# Reading an antibody interface on a DUF4232 protein

The starting design is an antibody Fv modelled against a DUF4232 domain-containing protein from Mycobacteriales. Every structure here is predicted, and every binding outcome is inferred from those predictions rather than measured.

Target: MDITAHTLSPGMMHRAVELSFALAADTPPCAIGGYPGVDTGEGGPVLHARRTPRGYMGGLPRDDDTPPVVTVLPGRPARAVVEGSAMGPAGEDCPLYTSLAVTAPDSTDTRTVHTTIDTCALEVHPVTS

Starting design: VH: EVQLVQSGAEVKKPGASVKVSCKASGYTFIYSEMHWVRQAPGQGLEWIGGIDPHFGYTVYRRKFQGRVTMTADTSTSTVYMELSSLRSEDTAVYYCAREEGEWSFDVWGQGTLVTVSS VL: DVQVTQSPSSLSASVGDRVTITCRSSQSLLNNGKFQFPSWYLHKPGKAPQLLIYEASNRASGVPDRFSGSGSGTDFTLTISSLQPEDFATYYCMQSLGFNGTFGQGTKVEIK

The predicted pose of the binder on its target:
Amino acid sequence: MDITAHTLSPGMMHRAVELSFALAADTPPCAIGGYPGVDTGEGGPVLHARRTPRGYMGGLPRDDDTPPVVTVLPGRPARAVVEGSAMGPAGEDCPLYTSLAVTAPDSTDTRTVHTTIDTCALEVHPVTS
Amino acid sequence: EVQLVQSGAEVKKPGASVKVSCKASGYTFIYSEMHWVRQAPGQGLEWIGGIDPHFGYTVYRRKFQGRVTMTADTSTSTVYMELSSLRSEDTAVYYCAREEGEWSFDVWGQGTLVTVSS
Amino acid sequence: DVQVTQSPSSLSASVGDRVTITCRSSQSLLNNGKFQFPSWYLHKPGKAPQLLIYEASNRASGVPDRFSGSGSGTDFTLTISSLQPEDFATYYCMQSLGFNGTFGQGTKVEIK
């Protein structure tokens, strides 16, 4: 399972990163479902992403909190959105992190994903297709 | 259609407070930050501050810190800006504006004239 | 705070003219390893401002293609390729650094 990230369009305070869970070369299709584990890497105190069904940049449909099972196929990765805020509750600047530690749902294999996010809080939504 | 509708004009005396409302419709209220910008007579545009209705966090331009308070009511999709200790130089048209993307204000309210006079 | 200077402060032009407005910041717009790009607005008396350009060069929805933005570093421009009668307005750039946004002083475009 190859895990990559890209920054979604931020607001002045809003932050979002989309994770992509793709099959590694010559790997059979697999199914994943539920919430990835996401912690911040280097840049500040470790933040542990809170599981939330939806937020401002996506997640599950309204009134359906059941995470889907997603079949990961060649060229058809699964996705999950990580959200945060660049400003803390007291109006302070938040640390700039340069990586995330990501664990796919129902896995114990944690990967370092290189991306940037300046945040004081993290949320993560379920994997979707 | 996305719309921002502001409360009506206000006339205030120096030292009073004013609270301007901005009601949003046509989009999911918590998905966008809301900002306030003013224009005094004969002057340019001046950014005052902003609020993130999802996380509830606010940021204010330093010169307004301590005099401005922004709040959001998600049940009515309404943002409020309260400016206290009013002075004559606070006479201006006050706009709310939706942020879509970083520092890009794509939808604006119609403006609210606040006049501060003795 | 970042100082933002527009040039010129005002101009007179004829319909069909090419108009260029510049926007300069007093310091680099780099924050936490990210460069922040300006936006441009049109403002007519008695009306709300209108977004023209975001992220230096992207036209907002519904904005005619005669409007374009360019630039880099501390110097950015708005160009109107062929001025129309409805383009009589005051134009503002907005530059930002961190949690602080600053409008330029404005450029008034008058049609001869």

Antibody residues are marked heavy or light and numbered sequentially along each chain. The Fv sits around target G11 to H14, where a loop runs into a strand. Heavy E33 hydrogen-bonds to that backbone, while heavy H35, E99 and W103 and light F99 gather around target M12. Alongside, heavy F55 and Y57 cover a patch that includes target S85, M87 and E123. This design is the first reference, and each candidate is built on, and compared with, whichever reference is current.

## 1. Heavy E33→L

Heavy E33→L is predicted to be damaging. This CDR-H1 glutamate hydrogen-bonds to the backbone of target M12, M13 and H14, which a leucine side chain cannot do. Losing those bonds is the likely cause, although the mutant cannot be placed reliably enough to read its contacts.

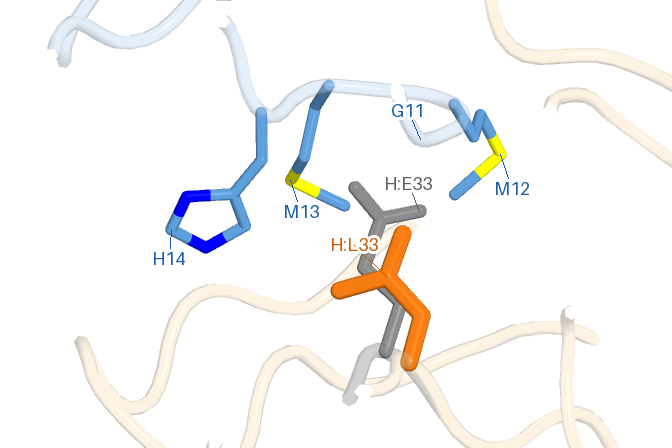
Heavy E33→L beside target G11 to H14, with the old side chain gray, the new one orange and target residues blue. Only one of the repeated predictions is pictured each time, with dashes for its possible hydrogen bonds; the text goes by what most predictions agree on, which may be fewer bonds.

## 2. Heavy W103→A

With heavy W103→A, predicted affinity increases. The CDR-H3 tryptophan rests against target M12, whereas alanine only grazes target P10 to M12. The pose shifts: heavy T28 gains a hydrogen bond to target R62, heavy Y31 reaches target R54, and heavy E33 trades its bond to the target M12 backbone for one to target H14. The bulky indole may have been preventing a better seating. This candidate becomes the reference.

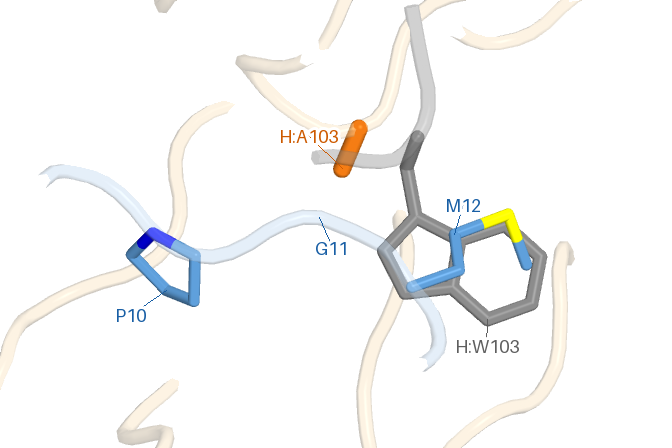
Heavy W103→A near target P10, G11 and M12, with the old binder superposed on the new pose.

## 3. Heavy Y31→L/E99→Y

Heavy Y31→L/E99→Y underperforms in silico. In CDR-H1, leucine keeps target G55 and Y56 but loses R54. In CDR-H3, tyrosine adds target M12 to the glutamate's contact with G11, while heavy F105 loses its hold on that methionine. The bond from heavy T28 to target R62 also goes. Shorter reach at one site or crowding at the other could be responsible.

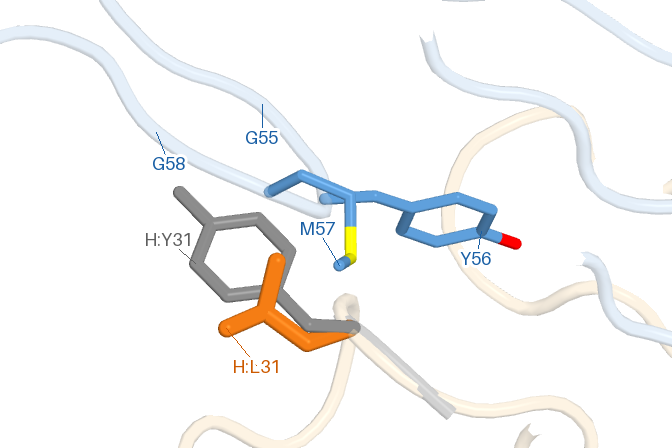
Heavy Y31→L near target G55 to G58, with the old binder superposed on the new pose.

## 4. Heavy Y57→W/T58→V

The CDR-H2 pair heavy Y57→W/T58→V is predicted to be tolerated. Tryptophan covers target S85, M87, G88 and P89 as tyrosine does, and extends to C120 and A121. Valine, like threonine, only skims the target, and heavy F55 loses target G84. The wider coverage brings no net gain, so neither mutation is kept.

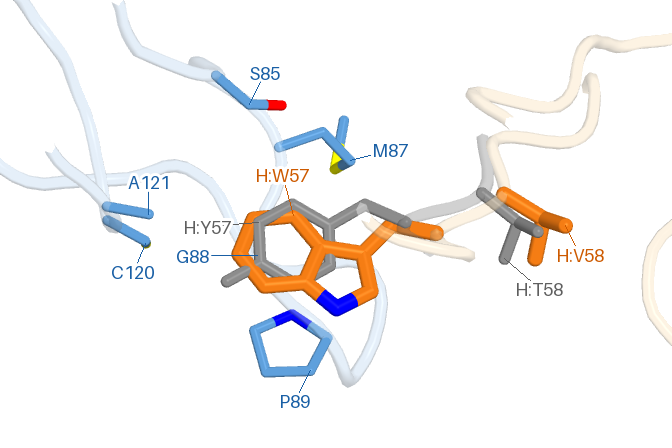
Heavy Y57→W/T58→V with target S85, M87, G88, P89, C120 and A121.

## 5. Light N32→M/E55→T

The modelled interface deteriorates with light N32→M/E55→T. The CDR-L1 asparagine hydrogen-bonds to the side chain and backbone of target T116, and the CDR-L2 glutamate to target S9. Neither replacement holds a lasting contact. Methionine lacks the amide and threonine is probably too short, but their separate costs are unknown.

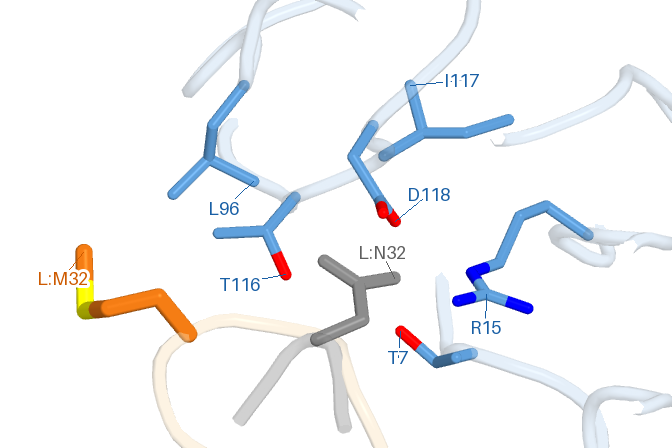
Light N32→M with target T7, R15, L96 and T116 to D118.

## 6. Heavy A103→Q

Heavy A103→Q leaves predicted affinity about the same. Glutamine lies against target P10, G11 and M12, which alanine only brushes, and hydrogen-bonds to the G11 backbone. The cost of ordering and desolvating a flexible polar side chain may cancel that benefit. Alanine stays.

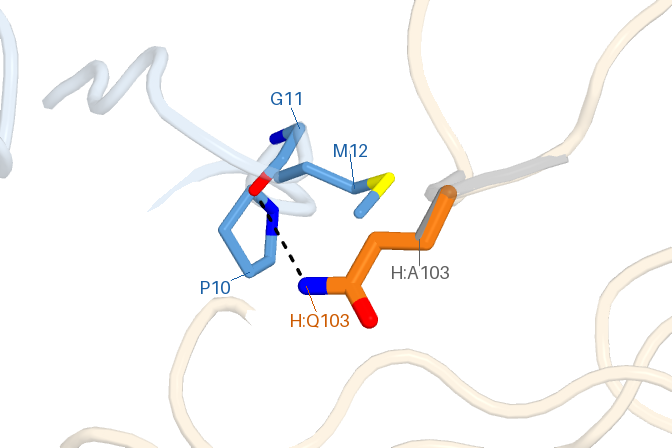
Heavy A103→Q beside target P10, G11 and M12.

## 7. Heavy H54→N/E102→I

Heavy H54→N/E102→I performs on a par with the reference in silico. Asparagine gives up the CDR-H2 histidine's hydrogen bond to target E123, while isoleucine in CDR-H3 stays as marginal near target P10 as the glutamate. Gains elsewhere, including light F35 against target T7, may offset the loss. The pair is not carried forward.

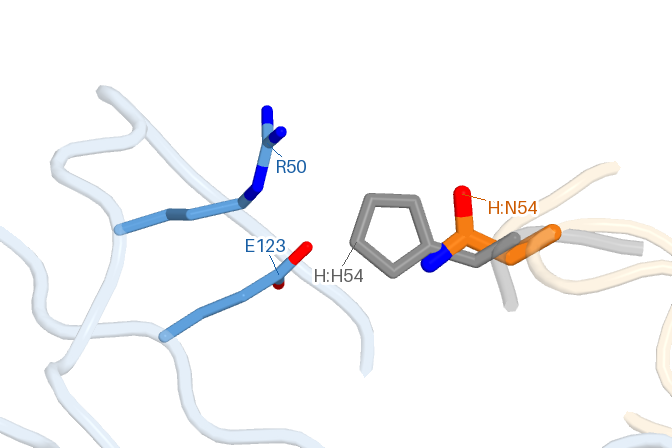
Heavy H54→N with target R50 and E123.

## 8. Heavy F55→Y

Heavy F55→Y is predicted to be neutral. The CDR-H2 ring still lies on target G84, S85 and A121, and its packing against target E123 gives way to a hydrogen bond. A hydroxyl suits a carboxylate, but both must shed water to pair, which may explain the even trade. The reference is unchanged.

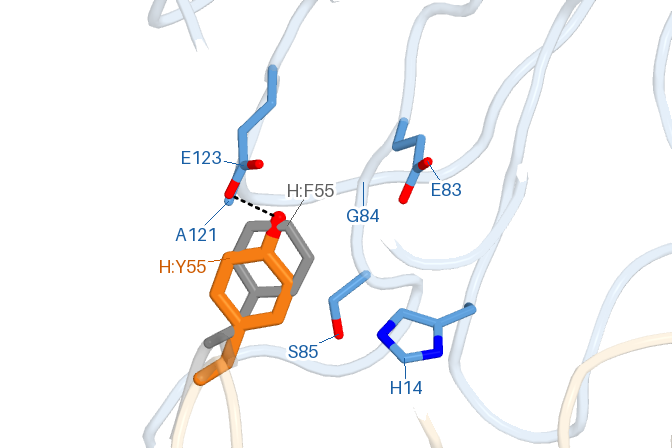
Heavy F55→Y among target H14, E83, G84, S85, A121 and E123.

## 9. Heavy E33→W/light F99→L

Predicted affinity decreases sharply with heavy E33→W/light F99→L. In the reference, the glutamate bonds to target M13 and H14, and the CDR-L3 phenylalanine covers target A86, M87 and D93. The candidate has no trustworthy docked arrangement. Forcing an indole into a carboxylate's site is a plausible cause, though losing the light-chain ring may contribute.

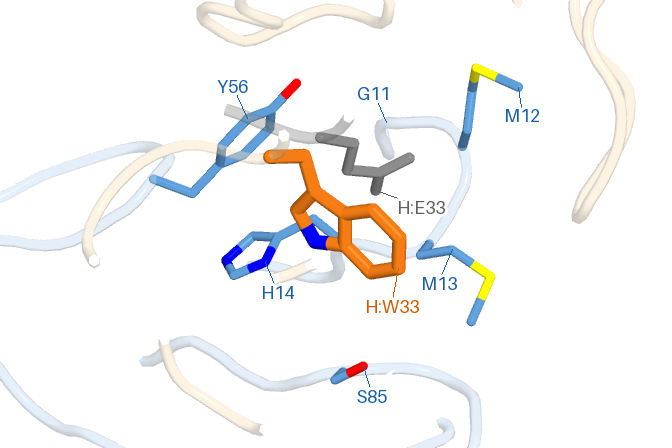
Heavy E33→W with target G11 to H14, Y56 and S85.

## 10. Heavy F55→Y/E99→V

Heavy F55→Y/E99→V outperforms the reference in silico. Tyrosine again bonds to target E123, and valine trades the glutamate's contact with target G11 for a faint one with M12. Heavy E33 regains its bond to the target M12 backbone, and heavy A103 settles against that residue.

Since the tyrosine alone is neutral on the same reference, the gain points to valine, by itself or in combination. A small, uncharged side chain probably lets the methionine's loop sit more comfortably. Both mutations are carried forward.

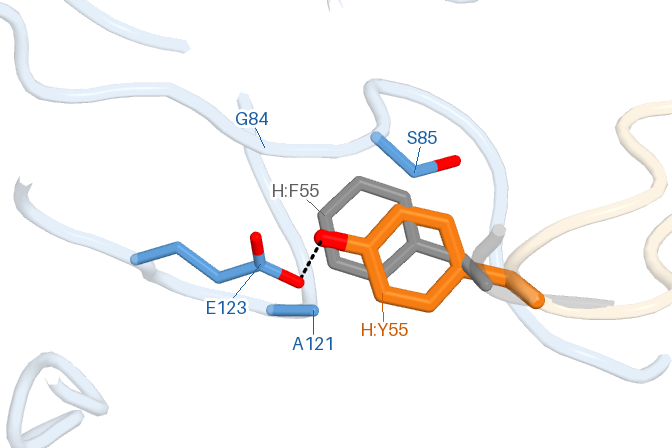
Heavy F55→Y with target G84, S85, A121 and E123.

## 11. Light N31→Y

Light N31→Y is predicted to be strongly advantageous. The CDR-L1 asparagine hardly reaches target R15, whereas tyrosine lies against target P10 and R15 and hydrogen-bonds to D118. Aromatic rings pair well with proline and arginine, so the ring and hydroxyl both seem useful. Across the interface, heavy T58 gains a main-chain bond to target G91. This is the new reference.

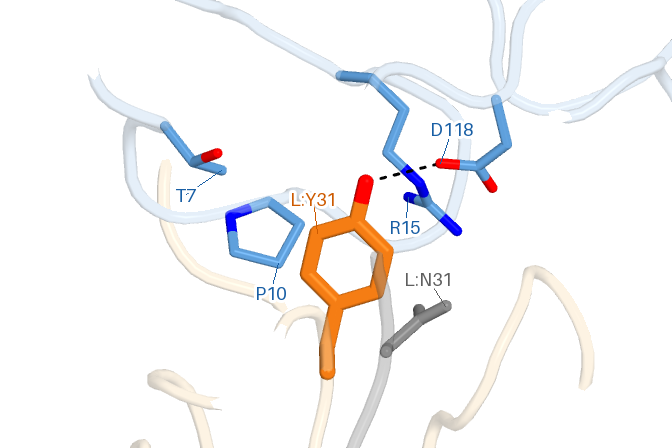
Light N31→Y with target T7, P10, R15 and D118.

## 12. Light P38→L

The modelled interface holds steady with light P38→L. Neither residue at this CDR-L1 position makes persistent contact with the target. Indirect changes run both ways: light F99 picks up target D93, while heavy T58 loses its bond to target G91. Proline is retained.

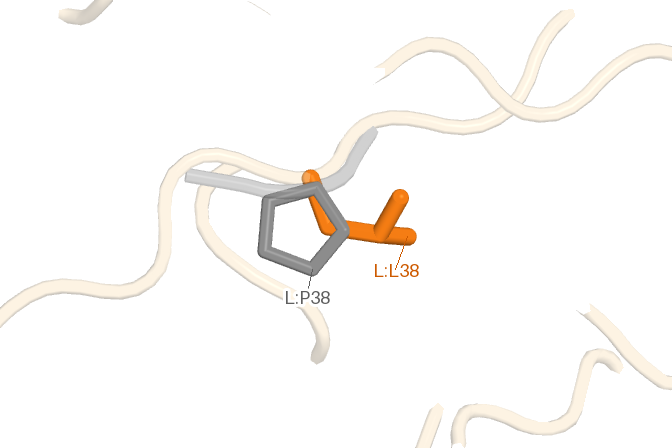
Light P38→L, with no target residue close enough to be drawn.

## 13. Heavy Y57→D

With heavy Y57→D, predicted affinity decreases. Tyrosine spreads over target S85, M87, G88 and P89, while aspartate offers only a hydrogen bond to S85. Nearby, heavy T58 and V59 lose their contacts with target G91. Together with the tolerated tryptophan, this suggests that the largely nonpolar patch prefers a broad ring to a short, charged group.

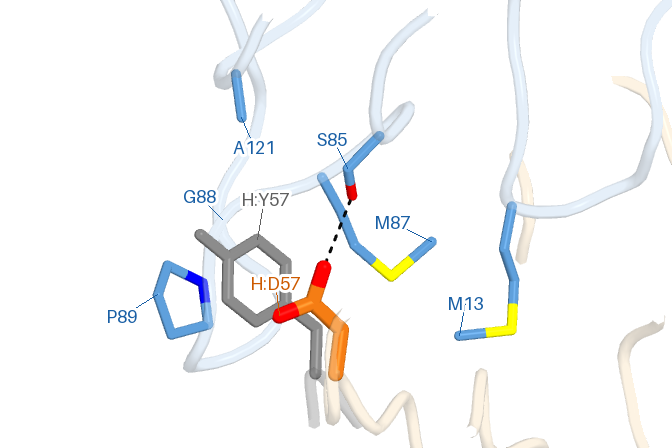
Heavy Y57→D with target M13, S85, M87, G88, P89 and A121.

## 14. Heavy Y31→F

Heavy Y31→F is predicted to be tolerated. Phenylalanine keeps the tyrosine's contacts with target R54 and G55 and adds target Y56, so the hydroxyl appears dispensable. With no clear gain, the reference keeps tyrosine.

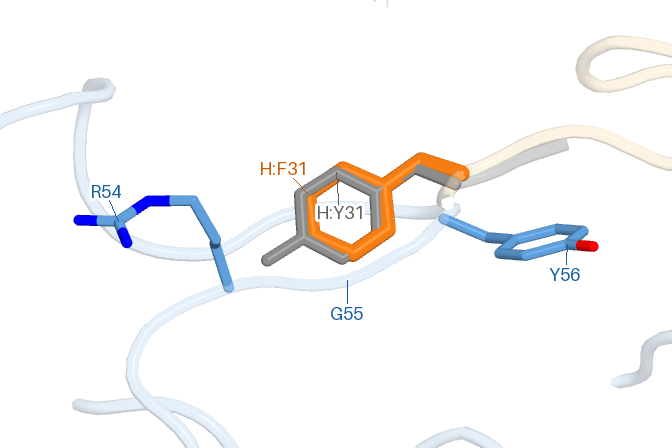
Heavy Y31→F beside target R54, G55 and Y56.

## 15. Heavy E102→T/light N100→R

The modelled interface improves with heavy E102→T/light N100→R. Threonine hydrogen-bonds to target S9, where glutamate only skims the loop. The CDR-L3 arginine, like the asparagine before it, makes just glancing contact around target M12. Light K34 also gains a bond to the target T7 backbone. The threonine's bond is an appealing explanation, but neither mutation is tested alone. Both enter the reference.

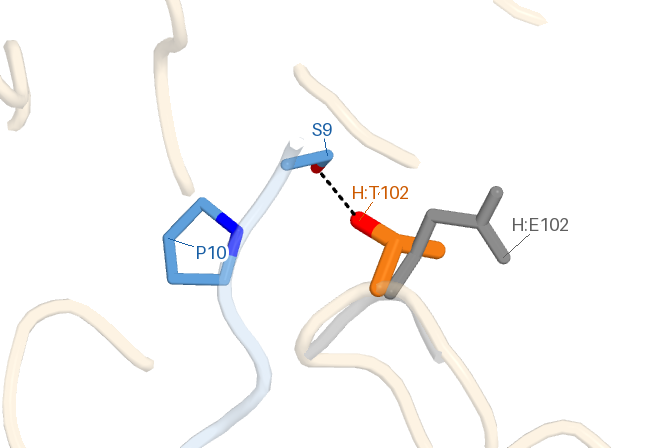
Heavy E102→T beside target S9 and P10.

## 16. Heavy E33→L/light F99→W

Heavy E33→L/light F99→W underperforms by a wide margin in silico. Leucine touches target M13 and Y56 but forfeits the bonds to the backbone of target M12 to H14. Tryptophan reaches target E92 and D93 and bonds to the G91 backbone, yet the phenylalanine's main-chain bond to target M12 is gone. Heavy G101, T102 and A103 also lose their bonds to target S9 through G11. New packing apparently cannot replace this network, though the blame cannot be divided between the mutations.

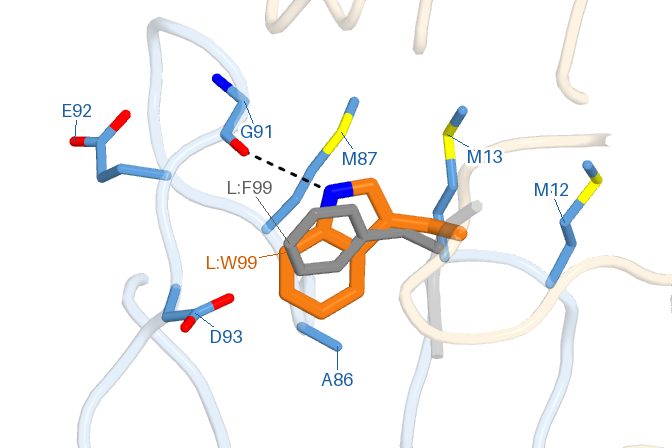
Light F99→W with target M12, M13, A86, M87 and G91 to D93.

## The final design and what the target favors

Candidate 15 is the best overall, with predicted affinity far above the start. It carries heavy F55→Y/E99→V/E102→T/W103→A and light N31→Y/N100→R.

Final design: VH: EVQLVQSGAEVKKPGASVKVSCKASGYTFIYSEMHWVRQAPGQGLEWIGGIDPHYGYTVYRRKFQGRVTMTADTSTSTVYMELSSLRSEDTAVYYCARVEGTASFDVWGQGTLVTVSS VL: DVQVTQSPSSLSASVGDRVTITCRSSQSLLYNGKFQFPSWYLHKPGKAPQLLIYEASNRASGVPDRFSGSGSGTDFTLTISSLQPEDFATYYCMQSLGFRGTFGQGTKVEIK

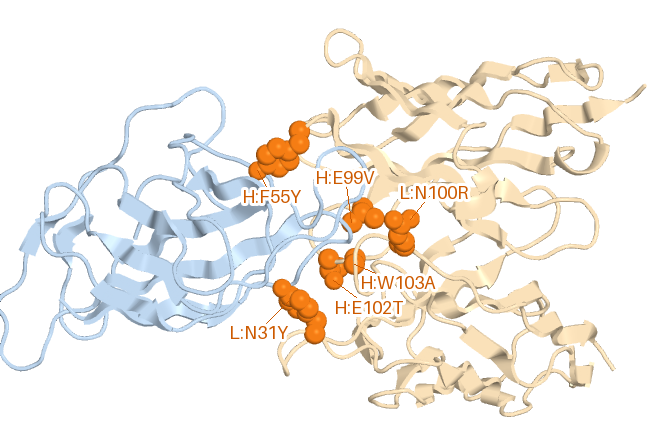
The whole final complex, with the target pale blue, the binder pale orange and side chains that differ from the start as orange spheres.

Above all, the predictions favor hydrogen bonds along target S9 to H14. Glutamate at heavy 33 appears central, supported by the main chains of heavy G101, heavy A103 and light F99. Around target M12, they favor compact CDR-H3 side chains: valine at heavy 99, and alanine or the flexible glutamine at heavy 103.

On the flanks, the models favor aromatics. Tyrosine at light 31 engages target P10, R15 and D118, a ring at heavy 57 covers target S85 and M87 to P89, and either phenylalanine or tyrosine serves at heavy 31 and 55. Polar partners for target S9 and T116 (heavy T102, light E55 and light N32) also look useful, though that evidence comes from paired mutations.

The predictions argue against a hydrophobic replacement for heavy E33, tryptophan at heavy 103 and aspartate at heavy 57. They also give little reward for extra contact alone, especially when it costs hydrogen bonds to the target's M12 loop.